# Reading a minibinder interface on a Chitinophaga DUF695 protein

The target is a DUF695 domain-containing protein from Chitinophaga, and the sequence used here may be just one domain of it.

Target sequence: MKLFHIRLLPVLLLFQPAFGQQAPRNAQKYEVNTSLKATAPDATYPFLLVTDLTIPGCKPGAELAETQESIADAAGTQLRMLVTSVHAGAVLQECRRTDYYYVRDTADLRMVMETFYKDNFSEYQRSITIRPDPAWKMFLDTLLPAAR

The binder is a helical minibinder of 93 residues.

Starting binder: MEEEFDREFLRELRELMEELREVLRSPDPSEETARKMFRIFAEFLRFEREYIRRFIFGDRGPEERRRYRREVRELFRLLREFAERYARLRERR

Modelled complex:
């Protein structure tokens, strides 16, 4: 009845910035590539690349979503020219869009993708992170359960 | 004036797409073909920035935006096809 009732809080939640965005458990819109469920986890793509883009001073609405999608399509195209990859999904929250890609390898990806945004979309705030995720935990534990 | 600019803009975009389709007719991409593709992509990015400024944040109607988006989505579909072919060739080296 008791025992093993372990409440594991992500360190991010315990050390939340005073004015920062909370962990992605807040109400958000999810676009998830559910076709990947049949093959996940796919050992061919063991690295998770996350692109985060914020449009400062945006106005919510369809025009914003169109802009976010267009920039994400451009970035995804750049990524596919660099590395074998699949797009797992996206999370949209007002002025912010986060895209999740599983990639085969990581050589110079951060630097090249940072340069891509600097050269083509310098007026937008961006963040690019890459980490191992061979079990596809982001997709299976976060993105897929949030898909409707 | 805006209508004439929009027609010229879409015409140039369609010319880029036709150029891309010609590149895709090659069975395997060469290094020269890849350089041409990167130039086409760079030119498209200039068009996309102008689109965002004029069509998304400008005072354009939703039908004009949807028409442009349909063309852009087709271009990205073609670019994705090329990128996948190029990635496979790169992996065989």
């Amino acid at each position: 009845m008791k025992l093993f009732h372990i409440r594991l809080l992500p360190v991010l939640l315990l050390f939340q910035p005073a004015f920062g965005q909370q962990a992605p458990r807040n109400a958000q819109k999810y676009e998830v590539n559910t076709s990947l469920k049949a093959t996940a986890p796919d050992a061919t793509y063991p690295f998770l690349l996350v692109t985060d883009l914020t449009i400062p001073g945006c106005k919510p609405g369809a025009e914003l979503a169109e802009t976010q999608e267009s920039i994400a399509d451009a970035a995804g195209t750049q990524l596919r020219m660099l590395v074998t990859s699949v797009h797992a999904g996206a999370v949209l929250q007002e002025c912010r869009r986060t895209d999740y890609y599983y990639v085969r390898d990581t050589a110079d990806l951060r630097m090249v993708m940072e340069t891509f945004y600097k050269d083509n979309f310098s007026e937008y705030q961006r963040s690019i992170t890459i980490r191992p995720d061979p079990a596809w935990k982001m997709f299976l534990d976060t993105l897929l359960p949030a898909a409707r | 004036m805006e209508e004439e600019f929009d027609r010229e803009f879409l015409r140039e975009l369609r010319e880029l797409m036709e150029e891309l389709r010609e590149v895709l007719r090659s069975p395997d991409p060469s290094e020269e073909t890849a350089r041409k593709m990167f130039r086409i992509f760079a030119e498209f990015l200039r068009f996309e920035r102008e689109y965002i400024r004029r069509f998304i944040f400008g005072d354009r109607g939703p039908e004009e935006r949807r028409r442009y988006r349909r063309e852009v989505r087709e271009l990205f579909r073609l670019l994705r096809e090329f990128a996948e072919r190029y990635a496979r060739l790169r992996e065989r080296r």

The site is mostly helical. One stretch of the target runs from the acidic E63, E66, E69 and D73 through A74 and T77 to R80 and M81, with F116, N120 and F121 alongside and the loop residues T84 and R104 at one end. The binder meets it with its second and third helices.

Every structure and outcome here is computed rather than measured, with the effect of each change inferred from how a prediction model scores the interface. Each variant is built on the running best and compared with it.

## I52V

The binder's I52, on helix 2, rests against the target's T67 and I71. Shortening it to valine lowers predicted affinity, and the model cannot place the binder reliably. Valine keeps the branched shape but has one carbon less, so it may not reach far enough. Isoleucine stays.

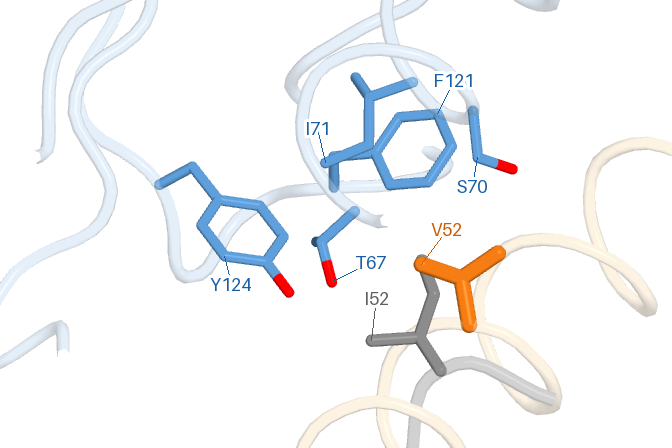
I52V laid onto the earlier pose near target T67, S70 and I71, with the old side chain in gray, the new one in orange and the target's residues in blue. Dashes in these pictures mark polar contacts in a single prediction; the text follows the consensus of the predictions, so the two can differ.

## A87Q

On binder helix 3, A87 only grazes the target's R80 and T84. With glutamine there, predicted affinity rises. The longer side chain forms a hydrogen bond to the backbone of target R80, probably using a polar group that alanine had no way to engage. This variant becomes the running best.

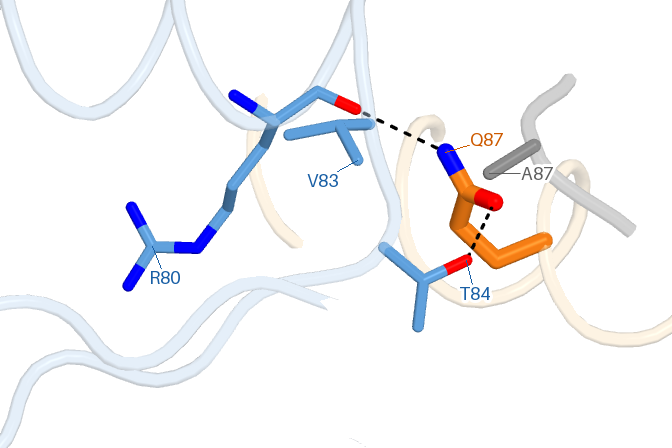
A87Q with target R80, V83 and T84.

## R65E

The binder's R65 forms salt bridges with the target's E63 and E66. Reversing its charge gives a variant that scores below the running best and has no dependable pose. A glutamate facing an acidic patch would be expected to turn attraction into repulsion, and the change is dropped.

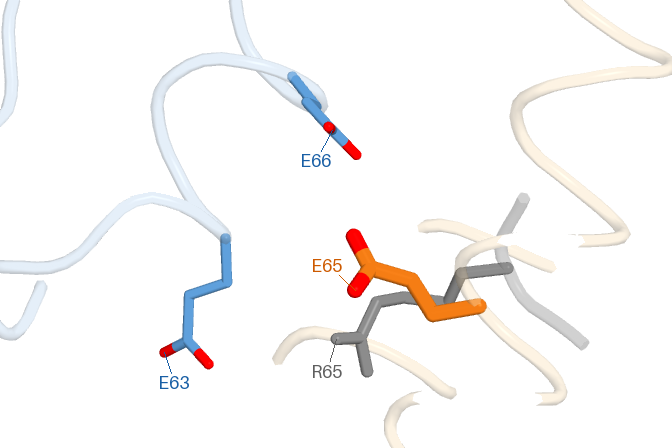
R65E with target E63 and E66.

## R49T

R49, on binder helix 2, lies against the target's N120 and makes a hydrogen bond to it. Predicted affinity falls sharply with threonine, leaving the binder's placement uncertain. Threonine can form hydrogen bonds too, but it is probably too short to make this one, and it is less suited to a helix.

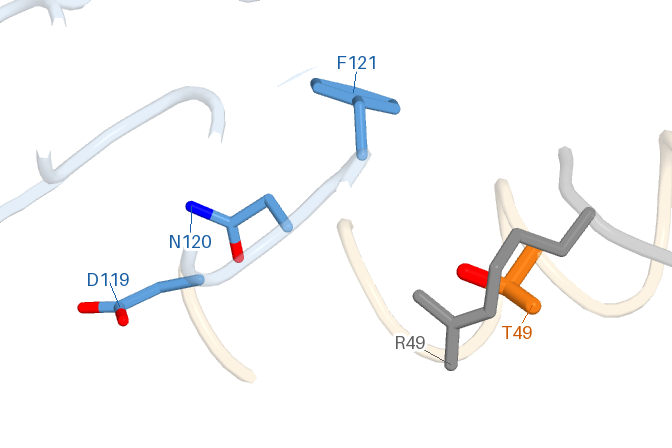
R49T with target D119, N120 and F121.

## L45R

The binder's L45 sits against the target's F116 and N120. The arginine variant scores far below the running best, and the model finds no convincing arrangement for the pair. The likely cost is burying a charge beside an aromatic ring where a compact hydrophobic side chain used to fit.

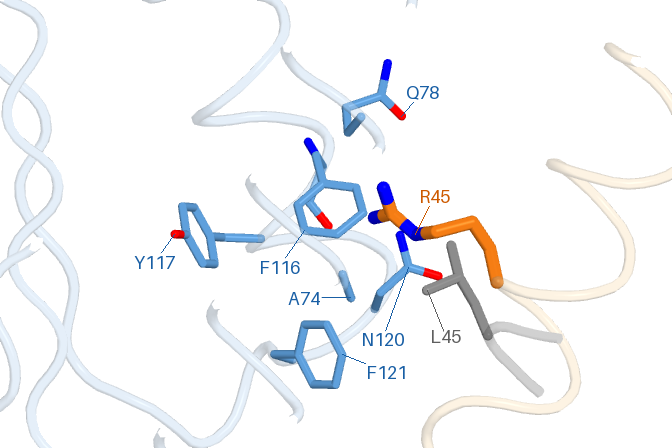
L45R laid onto the earlier pose, among target A74, Q78, F116, N120 and F121.

## R49K and F76S

This variant changes both binding helices: R49 is the partner of target N120, while F76 covers the target's D73, A74 and T77. Predicted affinity is much higher, and both changes join the running best.

K49 keeps the hydrogen bond to N120 and also touches F121, whereas S76 only brushes D73 and T77. Elsewhere, binder F44 settles against target A74, binder Y51 forms a hydrogen bond to target E66, and binder R80 gains a salt bridge to target D73, though L45 loses touch with N120. Removing the bulky ring may let its neighbors close in, but neither change is tested alone, so the credit belongs to the pair.

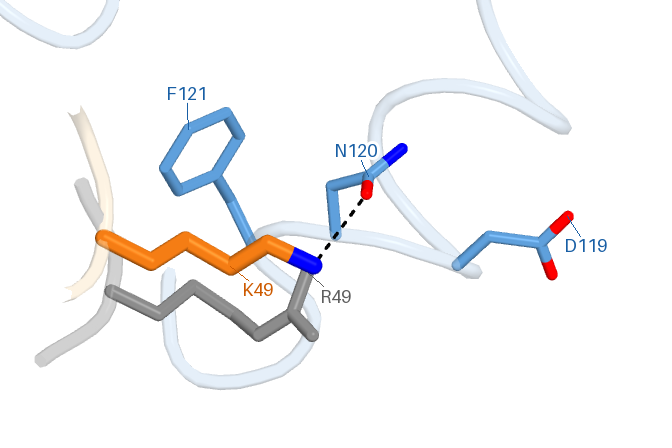
R49K with target D119, N120 and F121.

## E48M and R69Y

The binder's E48 touches target S70 and sits near the like-charged D73. Binder R69 contacts target E66 and forms a salt bridge with E69. Replacing them with methionine and tyrosine lowers predicted affinity.

M48 touches S70 and F121, and Y69 still meets E66 but cannot form a salt bridge. The binder shifts, gaining some hydrophobic contacts while losing the K49 hydrogen bond to target N120 and the R65 salt bridge to target E63. The lost polar pairings may outweigh the new packing, though either change could be responsible.

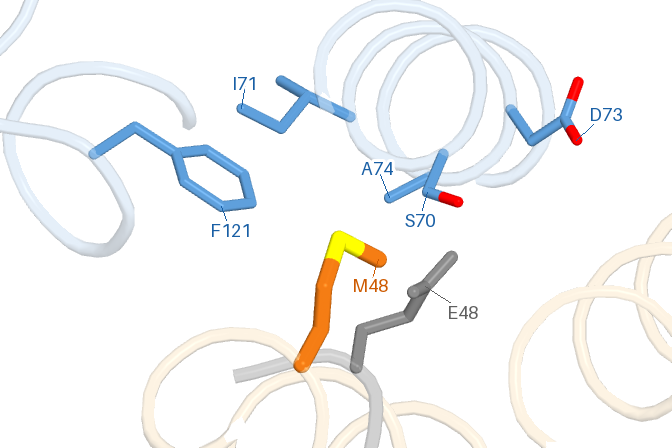
E48M with target S70, D73, A74 and F121.

## K49P

Binder K49 now reaches the target's N120 and F121. With proline, predicted affinity is far lower and no trustworthy pose emerges. Proline lacks both the reach of lysine and the backbone hydrogen that a helix needs, so it probably distorts helix 2 as well as removing the contact.

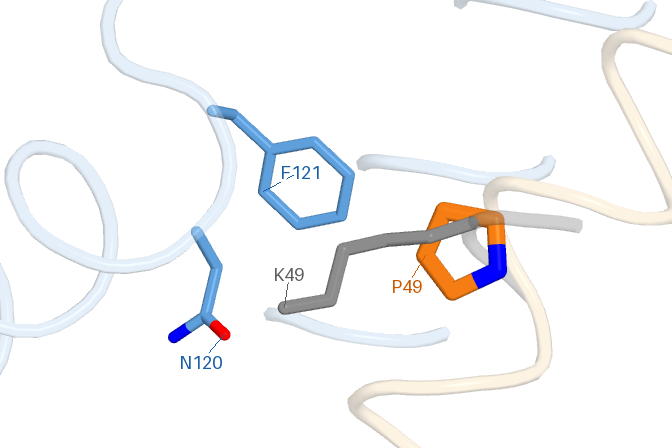
K49P laid onto the earlier pose, beside target N120 and F121.

## I52L

In the running best, binder I52 leans on target S70. Its isomer leucine scores far below it. L52 makes only a glancing contact with F121, and several of the binder's other contacts disappear: K49 with N120, I56 with T67, and the R65 salt bridge with E66. Together with the valine result, this suggests that the position needs both the length and the branching pattern of isoleucine.

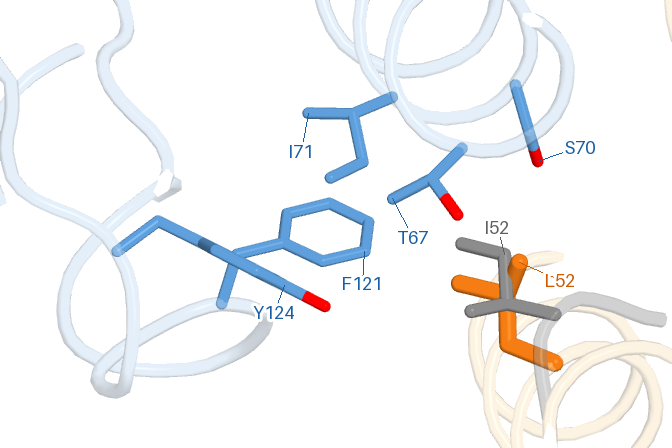
I52L with target T67, S70, I71 and F121.

## E48K and S76L

Binder E48 lies on target S70, close to D73, and binder S76 lightly touches D73 and T77. Making them lysine and leucine brings a steep fall in predicted affinity, with no reliable pose to inspect. Lysine looks like a natural partner for D73, but any such benefit fails to show. Leucine may crowd the space that opened when F76 was removed, although the two effects cannot be separated.

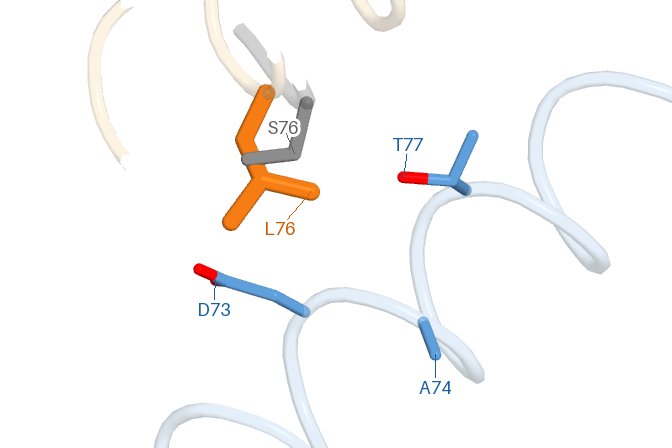
S76L laid onto the earlier pose, near target D73, A74 and T77.

## F44M and R65E

The binder's F44 covers target A74 and T77, and its R65 pairs with target E63 and E66. This variant scores far below the running best.

M44 holds no consistent contact, and E65 ends up near the like-charged E63. The binder shifts so that its R69 and R73 pair with target E63 and E66 instead. R65E is already unfavorable alone, so the cost of the methionine is unclear.

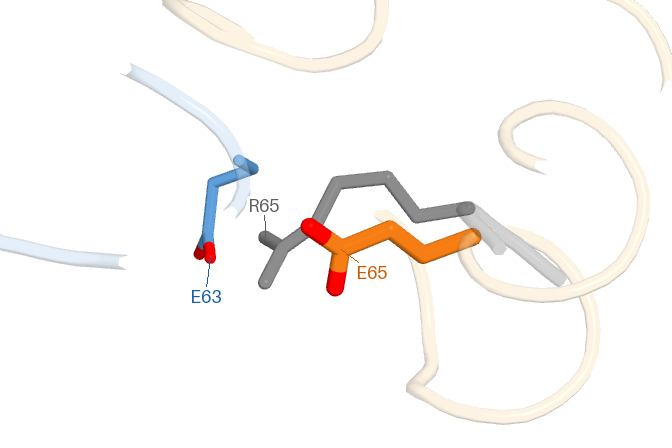
R65E near target E63, with the old binder laid onto the new pose.

## E48Y

Here binder E48, next to target S70 and D73, is changed by itself. Predicted affinity is much lower with tyrosine. The ring touches S70 and A74, but the binder loses its Y51 hydrogen bond and R65 salt bridge to target E66, along with its R69 salt bridge to target E69. A large side chain here may disturb the fit along the acidic patch, costing more than is gained by removing a like charge.

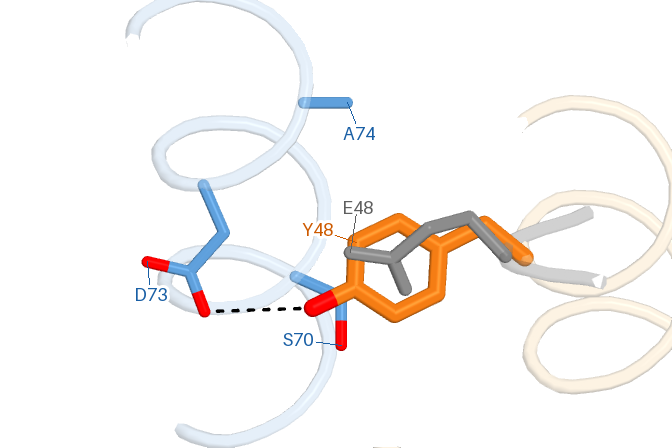
E48Y with target S70, D73 and A74.

## L45I and E48N

Binder L45 rests on target F116, and E48, a helical turn away, rests on target S70. With isoleucine and asparagine in their places, predicted affinity is about the same.

I45 touches A74, F116 and N120, and N48 makes a hydrogen bond to the backbone of S70. Meanwhile, the binder's K49 and Y51 lose their hydrogen bonds to N120 and E66. Gains and losses appear to cancel, and neither change is carried forward.

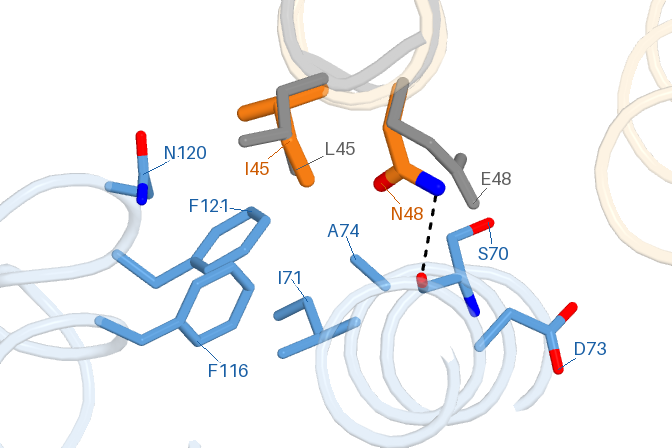
L45I and E48N with target S70, D73, A74, F116 and N120.

## R65H

Histidine is next to replace binder R65, the salt bridge partner of target E63 and E66. Predicted affinity falls a long way. H65 still touches E63 but forms no salt bridge, and the binder moves, losing polar contacts to the target's E66, E69 and N120. Histidine is shorter and mostly neutral, so this result and the glutamate variants both point to a need for a long, positive side chain.

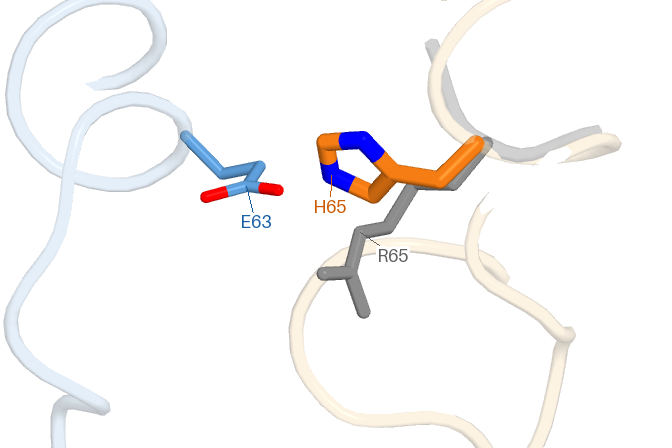
R65H near target E63, with the old binder laid onto the new pose.

## F44W and K49Q

Binder F44 lies over target A74 and T77, while K49 contacts target N120 and F121. The tryptophan and glutamine variant scores far below the running best.

W44 touches D73 and A74 but not T77, and Q49 bonds to both the side chain and backbone of N120 while leaving F121. On helix 3, binder R80 and A83 lose their packing against target T77 and M81. The larger ring may be displacing that helix, but the glutamine could also contribute.

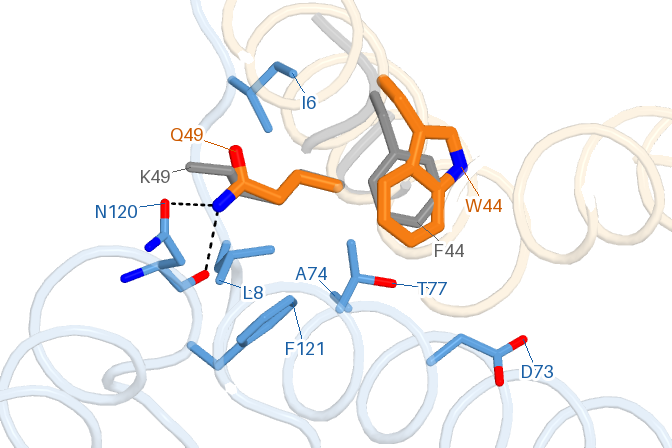
F44W and K49Q with target D73, A74, T77, N120 and F121, with the old binder laid onto the new pose.

## E91A

Near the binder's C-terminus, E91 makes a hydrogen bond to target T84 and a salt bridge to target R104. Trimming it to alanine leaves predicted affinity essentially unchanged, even though A91 has no lasting contact with the target. Polar pairs at an interface's edge compete with water, which may explain why these add so little. The running best keeps E91.

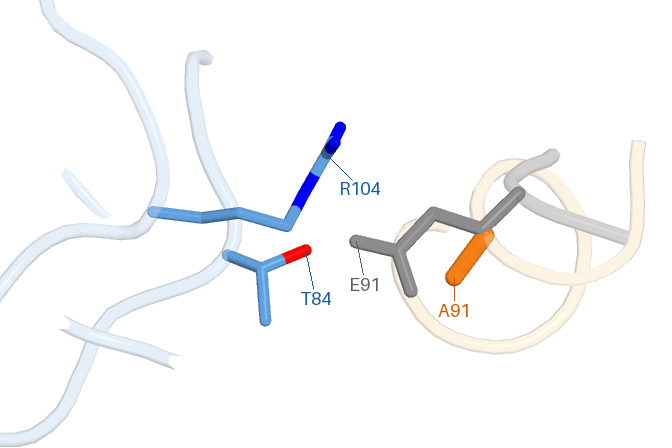
E91A with target T84 and R104.

## Y51F

The binder's Y51 forms a hydrogen bond to target E66, and phenylalanine removes the hydroxyl that makes it. Predicted affinity rises, so the change is kept.

F51 just skims target S70, and binder R80 gains a hydrogen bond to target T77. Binder I56 loses contact with T67, and R69 loses its packing against E66 and its salt bridge to E69. These contacts do not readily explain the gain.

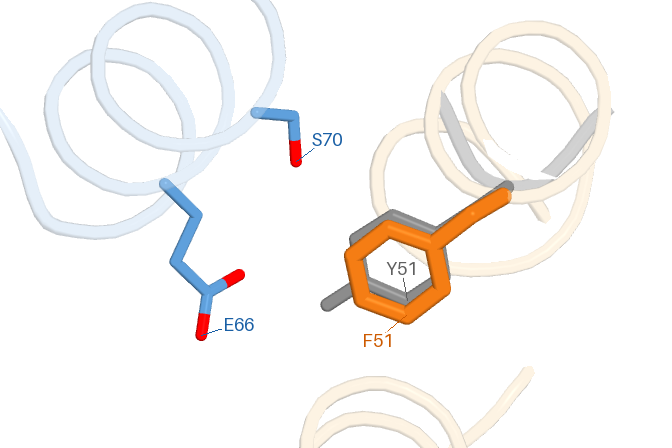
Y51F with target E66 and S70.

## The final design

The best design overall carries R49K, Y51F, F76S and A87Q. It scores far above the start, and its interface is predicted with confidence.

Final binder: MEEEFDREFLRELRELMEELREVLRSPDPSEETARKMFRIFAEFLRFEKEFIRRFIFGDRGPEERRRYRREVRELSRLLREFAERYQRLRERR

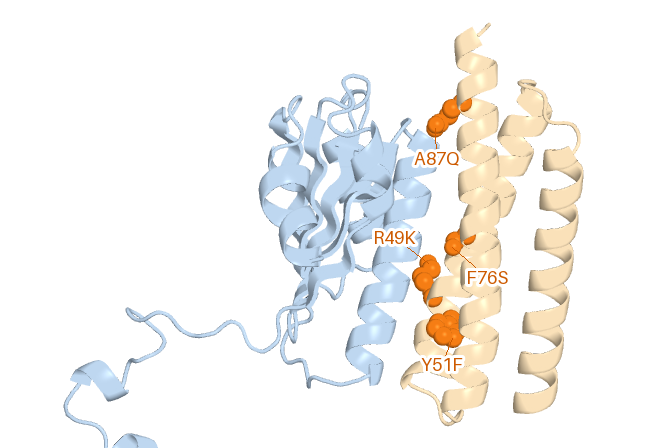
The whole final complex, with the target in pale blue, the binder in pale orange and the side chains that differ from the start as orange spheres.

## What this target wants from a binder

The predictions favor a hydrophobic face on helix 2. The binder's M37, F38 and F41 gather around target M81, and F44 covers A74 and T77, though none of these is varied alone. Position 45 suits leucine, or perhaps isoleucine, against target F116, and arginine is disfavored there. Position 52 prefers isoleucine to both valine and leucine, and position 51 prefers phenylalanine to tyrosine.

Along the target's acidic stretch, the predictions favor positive charge. Arginine at binder position 65 has the strongest support. In the final model it joins R69 at target E66, while binder R73 and R80 pair with target D73. Position 49 does well with a long, basic side chain reaching target N120, and the best design combines lysine there with a small serine at 76. Glutamine at 87 reaches the target's backbone, at M81 in the final model, while the salt bridge from E91 appears dispensable.

The changes to avoid, on these predictions, are an acid or histidine at 65, threonine or proline at 49, and a bulky ring at 48, where only glutamate and asparagine appear in variants that hold their own.